Student: The target is a flowering-plant hemoglobin: MQSLQQKASEWSGVDPNDAFAIDETNLFEKLGLQAFINLSTNFYNRVYDDEEEWFRSIFSNSSKEDAIRNQYEFFVQRMGGPPLYSERKGHPALIGRHRPFPVTHKAADRWLQHMQQALDSVTDIDEDSKTKMMNFFRHTAFFLVAGDELKNQNQSVACKHAANKPAAE

The starting binder is a nanobody, numbered sequentially along its chain: EVQLVESGGGVVQPGGSLRLSCAASGFTLRYYTNYWYRQAAGIERELIASIYVGGYTEYVDSVKGRFTISRDNSENTMYLQMNSLRAEDTGLYYCAALHEFYDPDSRYWGQGTLVTVSS

In silico complex, binder last:
């Protein structure tokens, strides 16, 4: 049985070394908080203006402002900054925090189109950092697709990752 | 099989130092938030240090400035450097790891290593 990481690599076409090249430097220290805010703002402006209702409806249960804040706080935390997301929202648990609609291959593709365009439009992130970030996003999007598919089809596979938990709870 | 194995515990005098190691197998430690917990007799297990996937570290006030959590990705091992040890640092020390995408109930635990600080 393939791990979620193996499926993410296969479906994204991004090898783990490239996907995690973002960790070669501290991107938060390099880019600063405002760069992450600008990226997530640009991204969600595009998402909330998307012509396709099936895609926009994925985000209808939260305000744009909340979505922007959740995203850049997580990106900051993931890319070497302080745990802004976890201090406010608790542990990310992104597979389990999935909204009531499925994370599909089609949704991931469209999400990535918006993220690529947002990255292309911002001027406060250098090209090397954009490349590393986009590789991480591609891999992560399909990690979430894989996690969503396992959650919907077979709960026991998701529990296999937790098999080494202490028996007492 | 997934395992976390602590080592480096022992008996040390107040003011002394000790370095704990936690070797991970069956998974890649760098993709997880890594933790050290301790448990004194009769008390609930306490989170004392964290290192996030992105490298940011956090400590409870009682160990700040004395303890340092770190990770060696090439050895798939995390460490806890403990300096200026006090009697109240005595207890079982556990390492743990949790993937940011998984539910907290999926946290992996070590079996613990005993640290005794006594004169």
């Amino acid at each position: 049985m393939q791990s979620l990481q193996q499926k993410a690599s296969e479906w994204s076409g991004v090898d783990p070394n490239d996907a995690f090249a973002i960790d070669e430097t501290n991107l938060f220290e390099k880019l600063g908080l405002q760069a992450f805010i600008n990226l997530s703002t640009n991204f969600y402006n595009r998402v909330y203006d998307d012509e396709e209702e099936w895609f926009r409806s994925i985000f209808s249960n939260s305000s744009k402002e909340d979505a922007i804040r959740n995203q850049y706080e997580f990106f900051v935390q993931r890319m070497g900054g302080p745990p802004l997301y976890s201090e406010r929202k608790g542990h990310p648990a992104l597979i389990g925090r999935h909204r009531p609609f499925p994370v599909t291959h089609k949704a991931a593709d469209r999400w990535l189109q918006h993220m690529q365009q947002a990255l292309d439009s911002v001027t406060d992130i250098d090209e090397d950092s954009k490349t590393k970030m986009m590789n991480f996003f591609r891999h992560t999007a399909f990690f979430l697709v894989a996690g969503d598919e396992l959650k919907n089809q077979n709960q026991s596979v998701a529990c296999k990752h937790a098999a080494n938990k202490p028996a007492a709870e | 099989e997934v395992q976390l194995v602590e080592s480096g515990g022992g008996v040390v005098q107040p003011g002394g130092s000790l370095r704990l190691s936690c070797a991970a197998s069956g998974f890649t430690l760098r993709y997880y938030t890594n933790y050290w917990y301790r448990q004194a007799a009769g008390i609930e297990r306490e989170l004392i240090a964290s290192i996030y996937v992105g490298g940011y570290t956090e400590y409870v006030d009682s160990v700040k400035g004395r303890f340092t959590i770190s990770r060696d990705n090439s050895e798939n091992t995390m460490y806890l450097q403990m300096n200026s040890l006090r009697a109240e640092d005595t207890g079982l020390y556990y390492c743990a790891a949790l993937h940011e995408f998984y539910d907290p109930d999926s946290r992996y635990w070590g079996q613990g290593t005993l640290v005794t600080v006594s004169s």

Where do they meet?

Tutor: The binder's CDR1 faces target Phe20 and Asp23, and CDR2 lies along target Gln77 to Pro83. CDR3 hydrogen-bonds to the target's His91 to Ile95 stretch and reaches its Phe143 helix. All structures and outcomes here are computed, with no experimental confirmation.

Student: Call the best design so far the template. I'm planning to introduce Y31D and L98F, where Tyr31 touches target Gln5 and Phe20, and Leu98 touches target His91. What happens to binding?

Tutor: Predicted binding decreases sharply, and no reliable pose emerges. Aspartate may be repelled by target Asp23, but either change could be responsible.

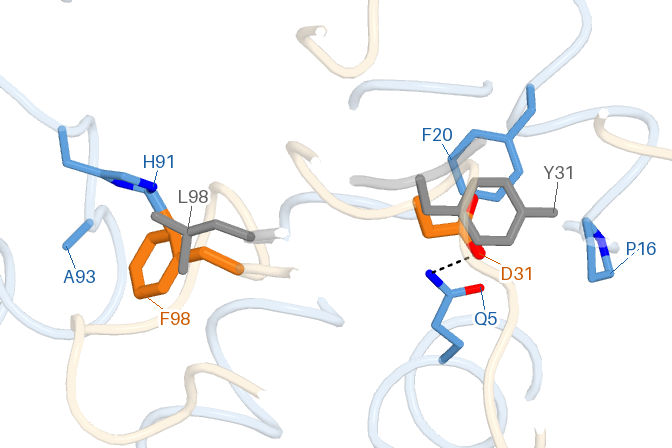
Y31D and L98F near target Phe20 and His91, with old side chains gray, new ones orange and target residues blue. Dashes in these pictures mark polar contacts in a single prediction; the description keeps to bonds found in a majority of the models.

Student: Binder Val53 rests against target Arg78. Would V53Y disrupt binding?

Tutor: Yes, severely, in the prediction. The binder has no dependable placement, perhaps because the ring needs more room than this spot offers.

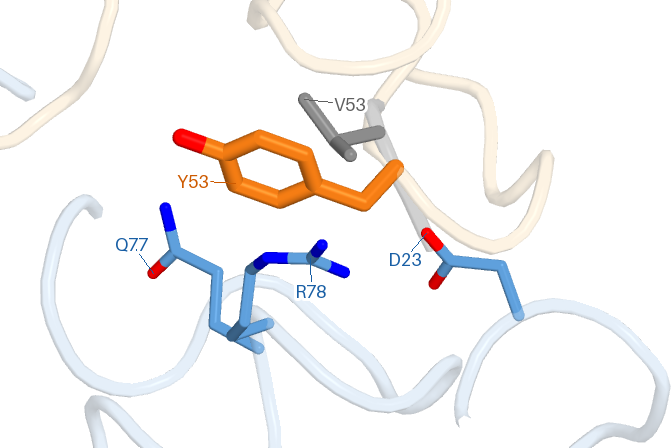
V53Y near target Asp23, Gln77 and Arg78.

Student: Binder Tyr102 contacts target Leu4, Ile95 and Phe143, with a backbone hydrogen bond to His91. Does binding survive Y102L intact?

Tutor: No, it is predicted to weaken greatly, leaving the pose uncertain. In this template, the ring's packing seems important.

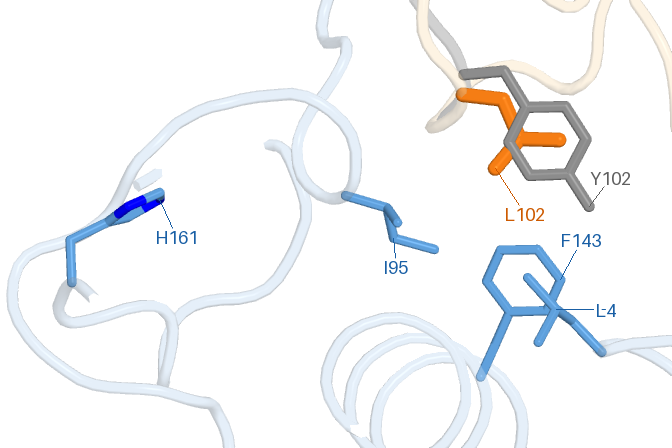
Y102L near target Leu4, Ile95 and Phe143.

Student: Back at Val53, against target Arg78, say whether V53P raises binding.

Tutor: It doesn't; modelled binding is about flat, so valine stays. Proline keeps that contact, and binder Asp103 gains a salt bridge with target Lys151. Compact side chains appear to fit here.

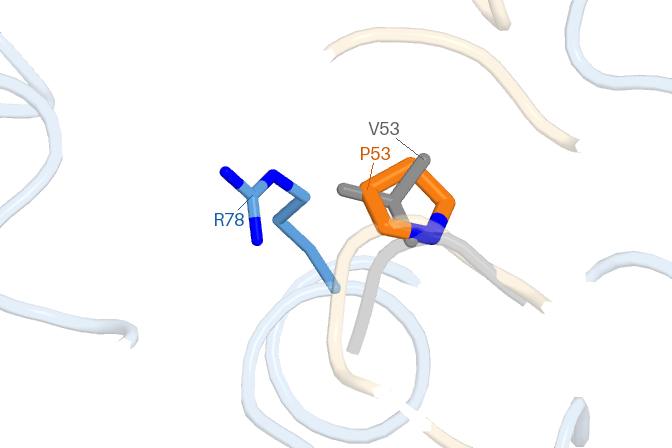
V53P beside target Arg78.

Student: Binder Glu100 touches target Pro92 and pairs backbones with Ala93. Could E100S weaken the interaction?

Tutor: Yes, a large loss is expected, with no trustworthy pose. Serine could make the same backbone bond, so I suspect it is too short to supply the packing.

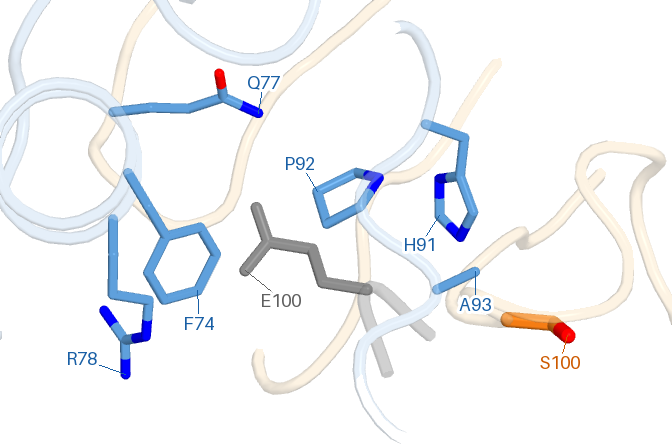
E100S laid onto the earlier design's pose, near target Phe74, Pro92 and Ala93.

Student: I'm deciding whether to order Y31R, replacing the ring against target Gln5 and Phe20. Does it bind better or worse?

Tutor: Better; predicted binding improves, and this becomes the template. Arg31 keeps the Phe20 contact and forms a salt bridge with target Asp23, against which binder Arg30 now also packs. Arginine probably suits this patch by combining a long nonpolar stem with a positive tip.

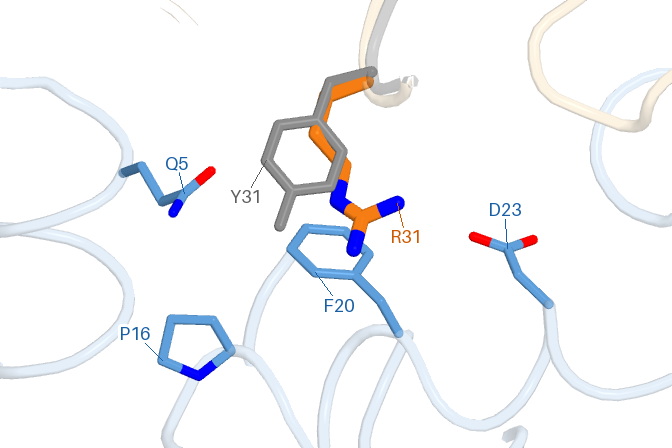
Y31R near target Gln5, Phe20 and Asp23.

Student: Binder Phe101 nestles among target Leu94, Ile95, Thr140, Phe143 and Leu144. What happens if I introduce F101W?

Tutor: Computed binding falls steeply. Tryptophan keeps the backbone bonds to target Leu94 and Ile95 but trades Leu144 for Phe136, while binder Glu100 gains a backbone bond to target His91. The contacts don't explain such a loss, though the larger ring may fit less comfortably.

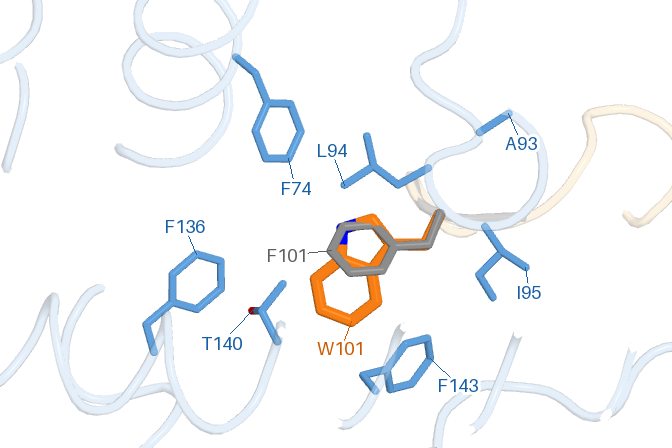
F101W among target Leu94, Ile95, Phe136, Thr140 and Phe143.

Student: Binder Gly54 only grazes target Gln77, Arg78 and Gly80. Would G54Q disrupt binding?

Tutor: Yes, predicted binding is badly disrupted. Gln54 contacts target Gln77 and Gly80 and hydrogen-bonds to the Gln77 backbone, but the pose shifts. Glycine's small size or backbone freedom may matter more than added contacts.

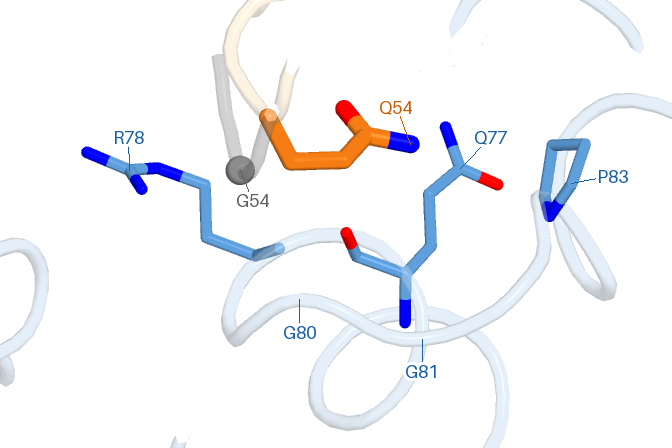
G54Q near target Gln77, Arg78 and Gly80.

Student: Binder Arg31 engages target Phe20 and Asp23, and Leu98 meets target His91. Does binding survive R31S with L98W?

Tutor: No, it weakens drastically in the prediction, with no credible pose. Serine cannot make the salt bridge and tryptophan may crowd His91, but this round cannot separate the two.

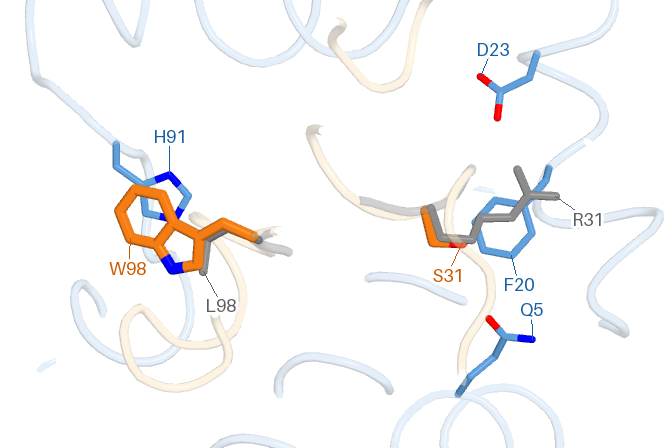
R31S and L98W laid onto the earlier design's pose, near target Phe20, Asp23 and His91.

Student: Say whether R31M with Y102F raises binding. Arg31 has those same partners, and Tyr102 lies against target Leu4, Ile95 and Phe143.

Tutor: It doesn't; it lowers predicted binding greatly. Phe102 keeps tyrosine's contacts and adds target Met1, while Met31 holds target Phe20 without bridging to Asp23. The lost charge is a plausible cause, although the missing hydroxyl could contribute.

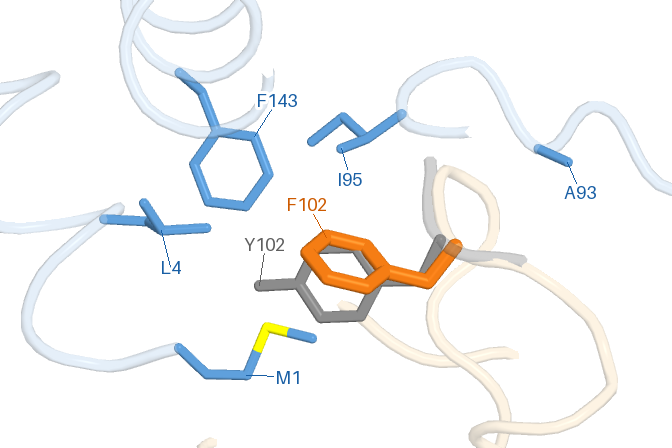
Y102F near target Met1, Leu4, Ile95 and Phe143.

Student: Binder Tyr56 covers target Gly81, Pro82 and Pro83, while Glu100 now touches target Phe74 and still bonds to Ala93. Could Y56V with E100Y weaken the interaction?

Tutor: Yes, it is expected to weaken considerably. Tyr100 reaches target Phe74, Arg78, Pro92 and Leu94 and adds hydrogen bonds, but Val56 hardly reaches its loop, and binder Tyr102 loses target Phe143. Aromatic rings stack well on prolines, so losing Tyr56 may outweigh the gains, though neither change is tested alone.

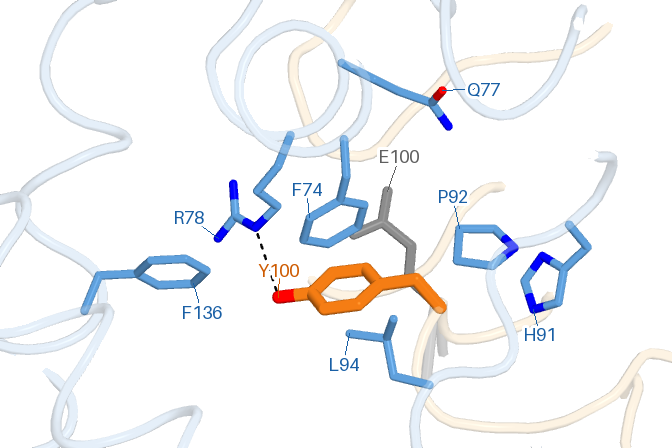
E100Y near target Phe74, Arg78, Pro92 and Leu94.

Student: Suppose I order V53W with Y56D, replacing the valine on target Arg78 and the tyrosine on that proline loop. Better or worse than the template?

Tutor: Far worse, by prediction, and no pose is convincing. Bulk at 53 and loss of the ring at 56 both echo earlier setbacks, and either might suffice.

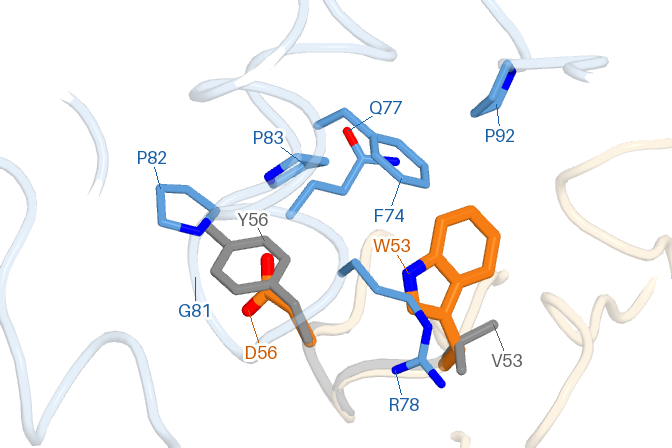
V53W and Y56D near target Arg78, Gly81, Pro82 and Pro83.

Student: Binder Glu58 sits close to target Glu87, another negative charge. I'm planning E58K; what happens to binding?

Tutor: Predicted binding increases, and Lys58 joins Arg31 in the template. It forms a salt bridge with Glu87, presumably turning repulsion into attraction.

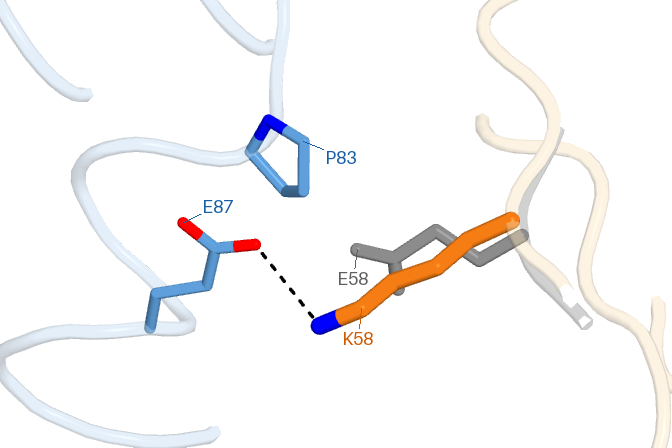
E58K near target Pro83 and Glu87.

Student: In this template, Arg31 just contacts target Phe20, and Tyr102 still meets target Leu4, Ile95 and Phe143. Would R31Y with Y102L disrupt binding?

Tutor: Yes, modelled binding drops. The pose shifts and Tyr31 stays on Phe20. Leu102 keeps the backbone bond to target His91 but swaps the ring's partners for target Met1. Lost charge or lost packing could account for it.

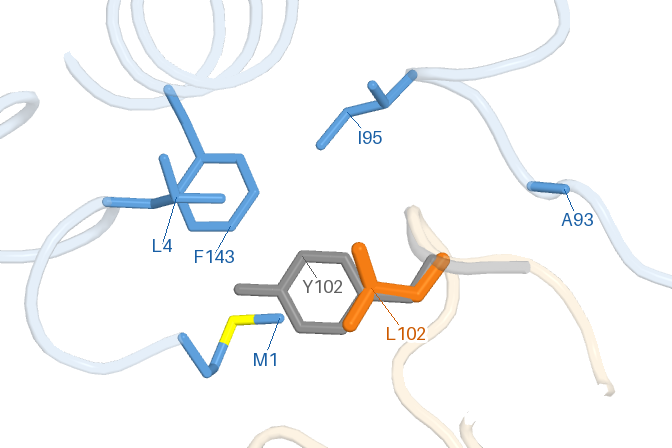
Y102L near target Met1, Leu4, Ile95 and Phe143.

Student: Does binding survive E100L with Y102L? Glu100 touches target Phe74 and bonds to Ala93, and Tyr102 has the same partners as before.

Tutor: Yes, and it is predicted to improve, so both enter the template. In a shifted pose, Leu100 keeps those contacts and adds target Arg78, while binder Phe101 gains target Phe74. Leu102 retains only its backbone bond to target His91, binder Tyr52 leaves target Gln77, and the Lys58 bridge opens. Since Y102L alone hurts the starting design, nonpolar packing by Leu100 may support an arrangement that no longer needs the ring.

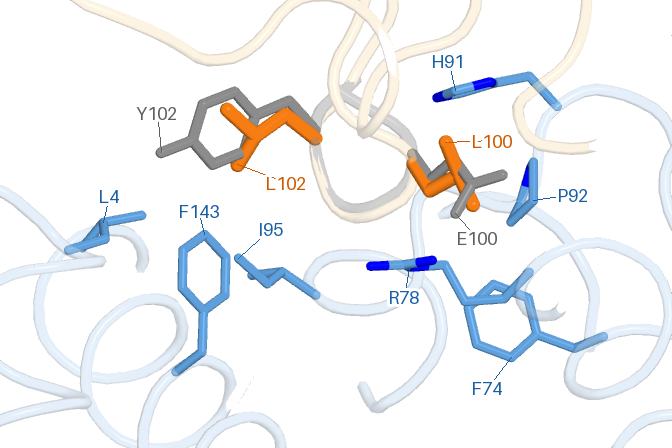
E100L and Y102L near target Phe74, Arg78, His91 and Ile95.

Student: Binder Arg31 now touches target Phe20 and bridges to Asp23, but also sits near the target's positive Arg78. Say whether R31Y raises binding.

Tutor: It doesn't; predicted binding is much lower. Tyr31 keeps only Phe20, the pose moves, and binder Leu100 loses target Arg78 and its Ala93 bond, although the Lys58 bridge returns. Arginine's charge probably helps hold the binder in position.

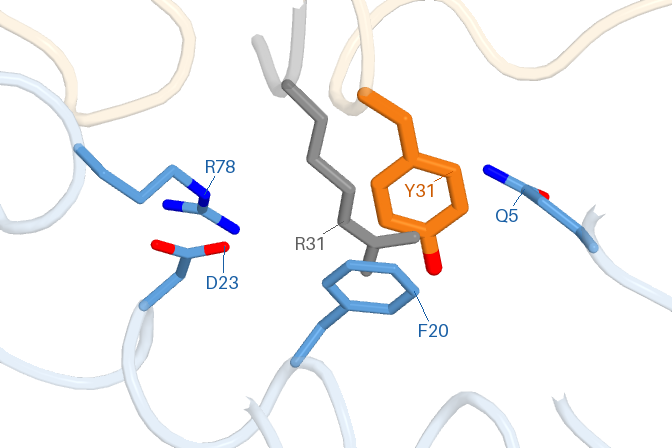
R31Y near target Phe20, Asp23 and Arg78.

Student: Binder Gly54 lightly brushes target Gln77, Gly80 and Gly81. Could G54S weaken the interaction?

Tutor: Yes, the computed loss is large. Ser54 presses on target Gly80 and the Lys58 bridge re-forms, but binder Arg31 loses target Asp23 and Leu100 loses target Arg78. Even a small side chain here seems to disturb distant contacts.

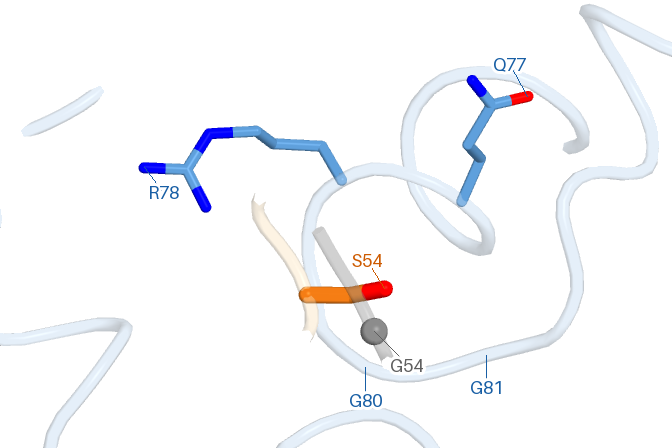
G54S near target Gln77, Gly80 and Gly81.

Student: Which design comes out best overall?

Tutor: The one carrying Y31R, E58K, E100L and Y102L. It has a confidently modelled interface and is predicted to bind far better than the start: EVQLVESGGGVVQPGGSLRLSCAASGFTLRRYTNYWYRQAAGIERELIASIYVGGYTKYVDSVKGRFTISRDNSENTMYLQMNSLRAEDTGLYYCAALHLFLDPDSRYWGQGTLVTVSS

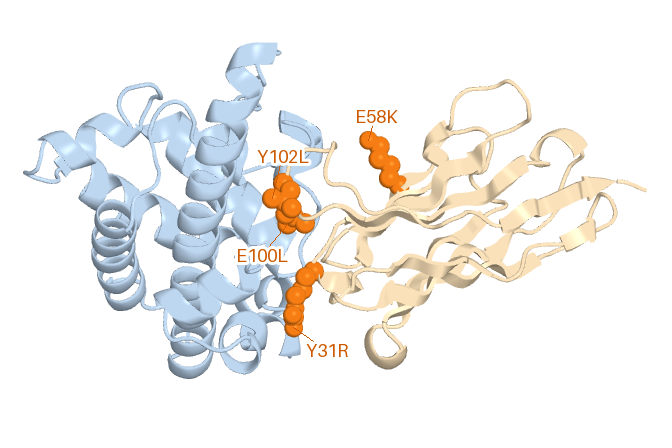
The whole final complex, with the target pale blue, the binder pale orange and side chains that differ from the start as orange spheres.

Student: So what does this target want from a binder?

Tutor: The predictions favor a nonpolar CDR3 whose backbone bonds to target His91, Ala93, Leu94 and Ile95. Binder Phe101 fills the hydrophobic patch around target Phe143, with Leu100 against target Phe74 and Arg78. Leucine at binder position 102 is favored only alongside Leu100.

They also favor positive residues facing the target's acids: Arg30 and Arg31 at target Asp23, and Lys58 in place of a glutamate near target Glu87, though that bridge is absent from the final pose. In CDR2, they support a compact residue at 53, glycine at 54 and probably Tyr56 over the target's prolines.

They argue against extra bulk at binder positions 53 and 101, serine at 100, any side chain at 54, and giving up the charge at 31. Added contacts alone do not assure better predicted binding.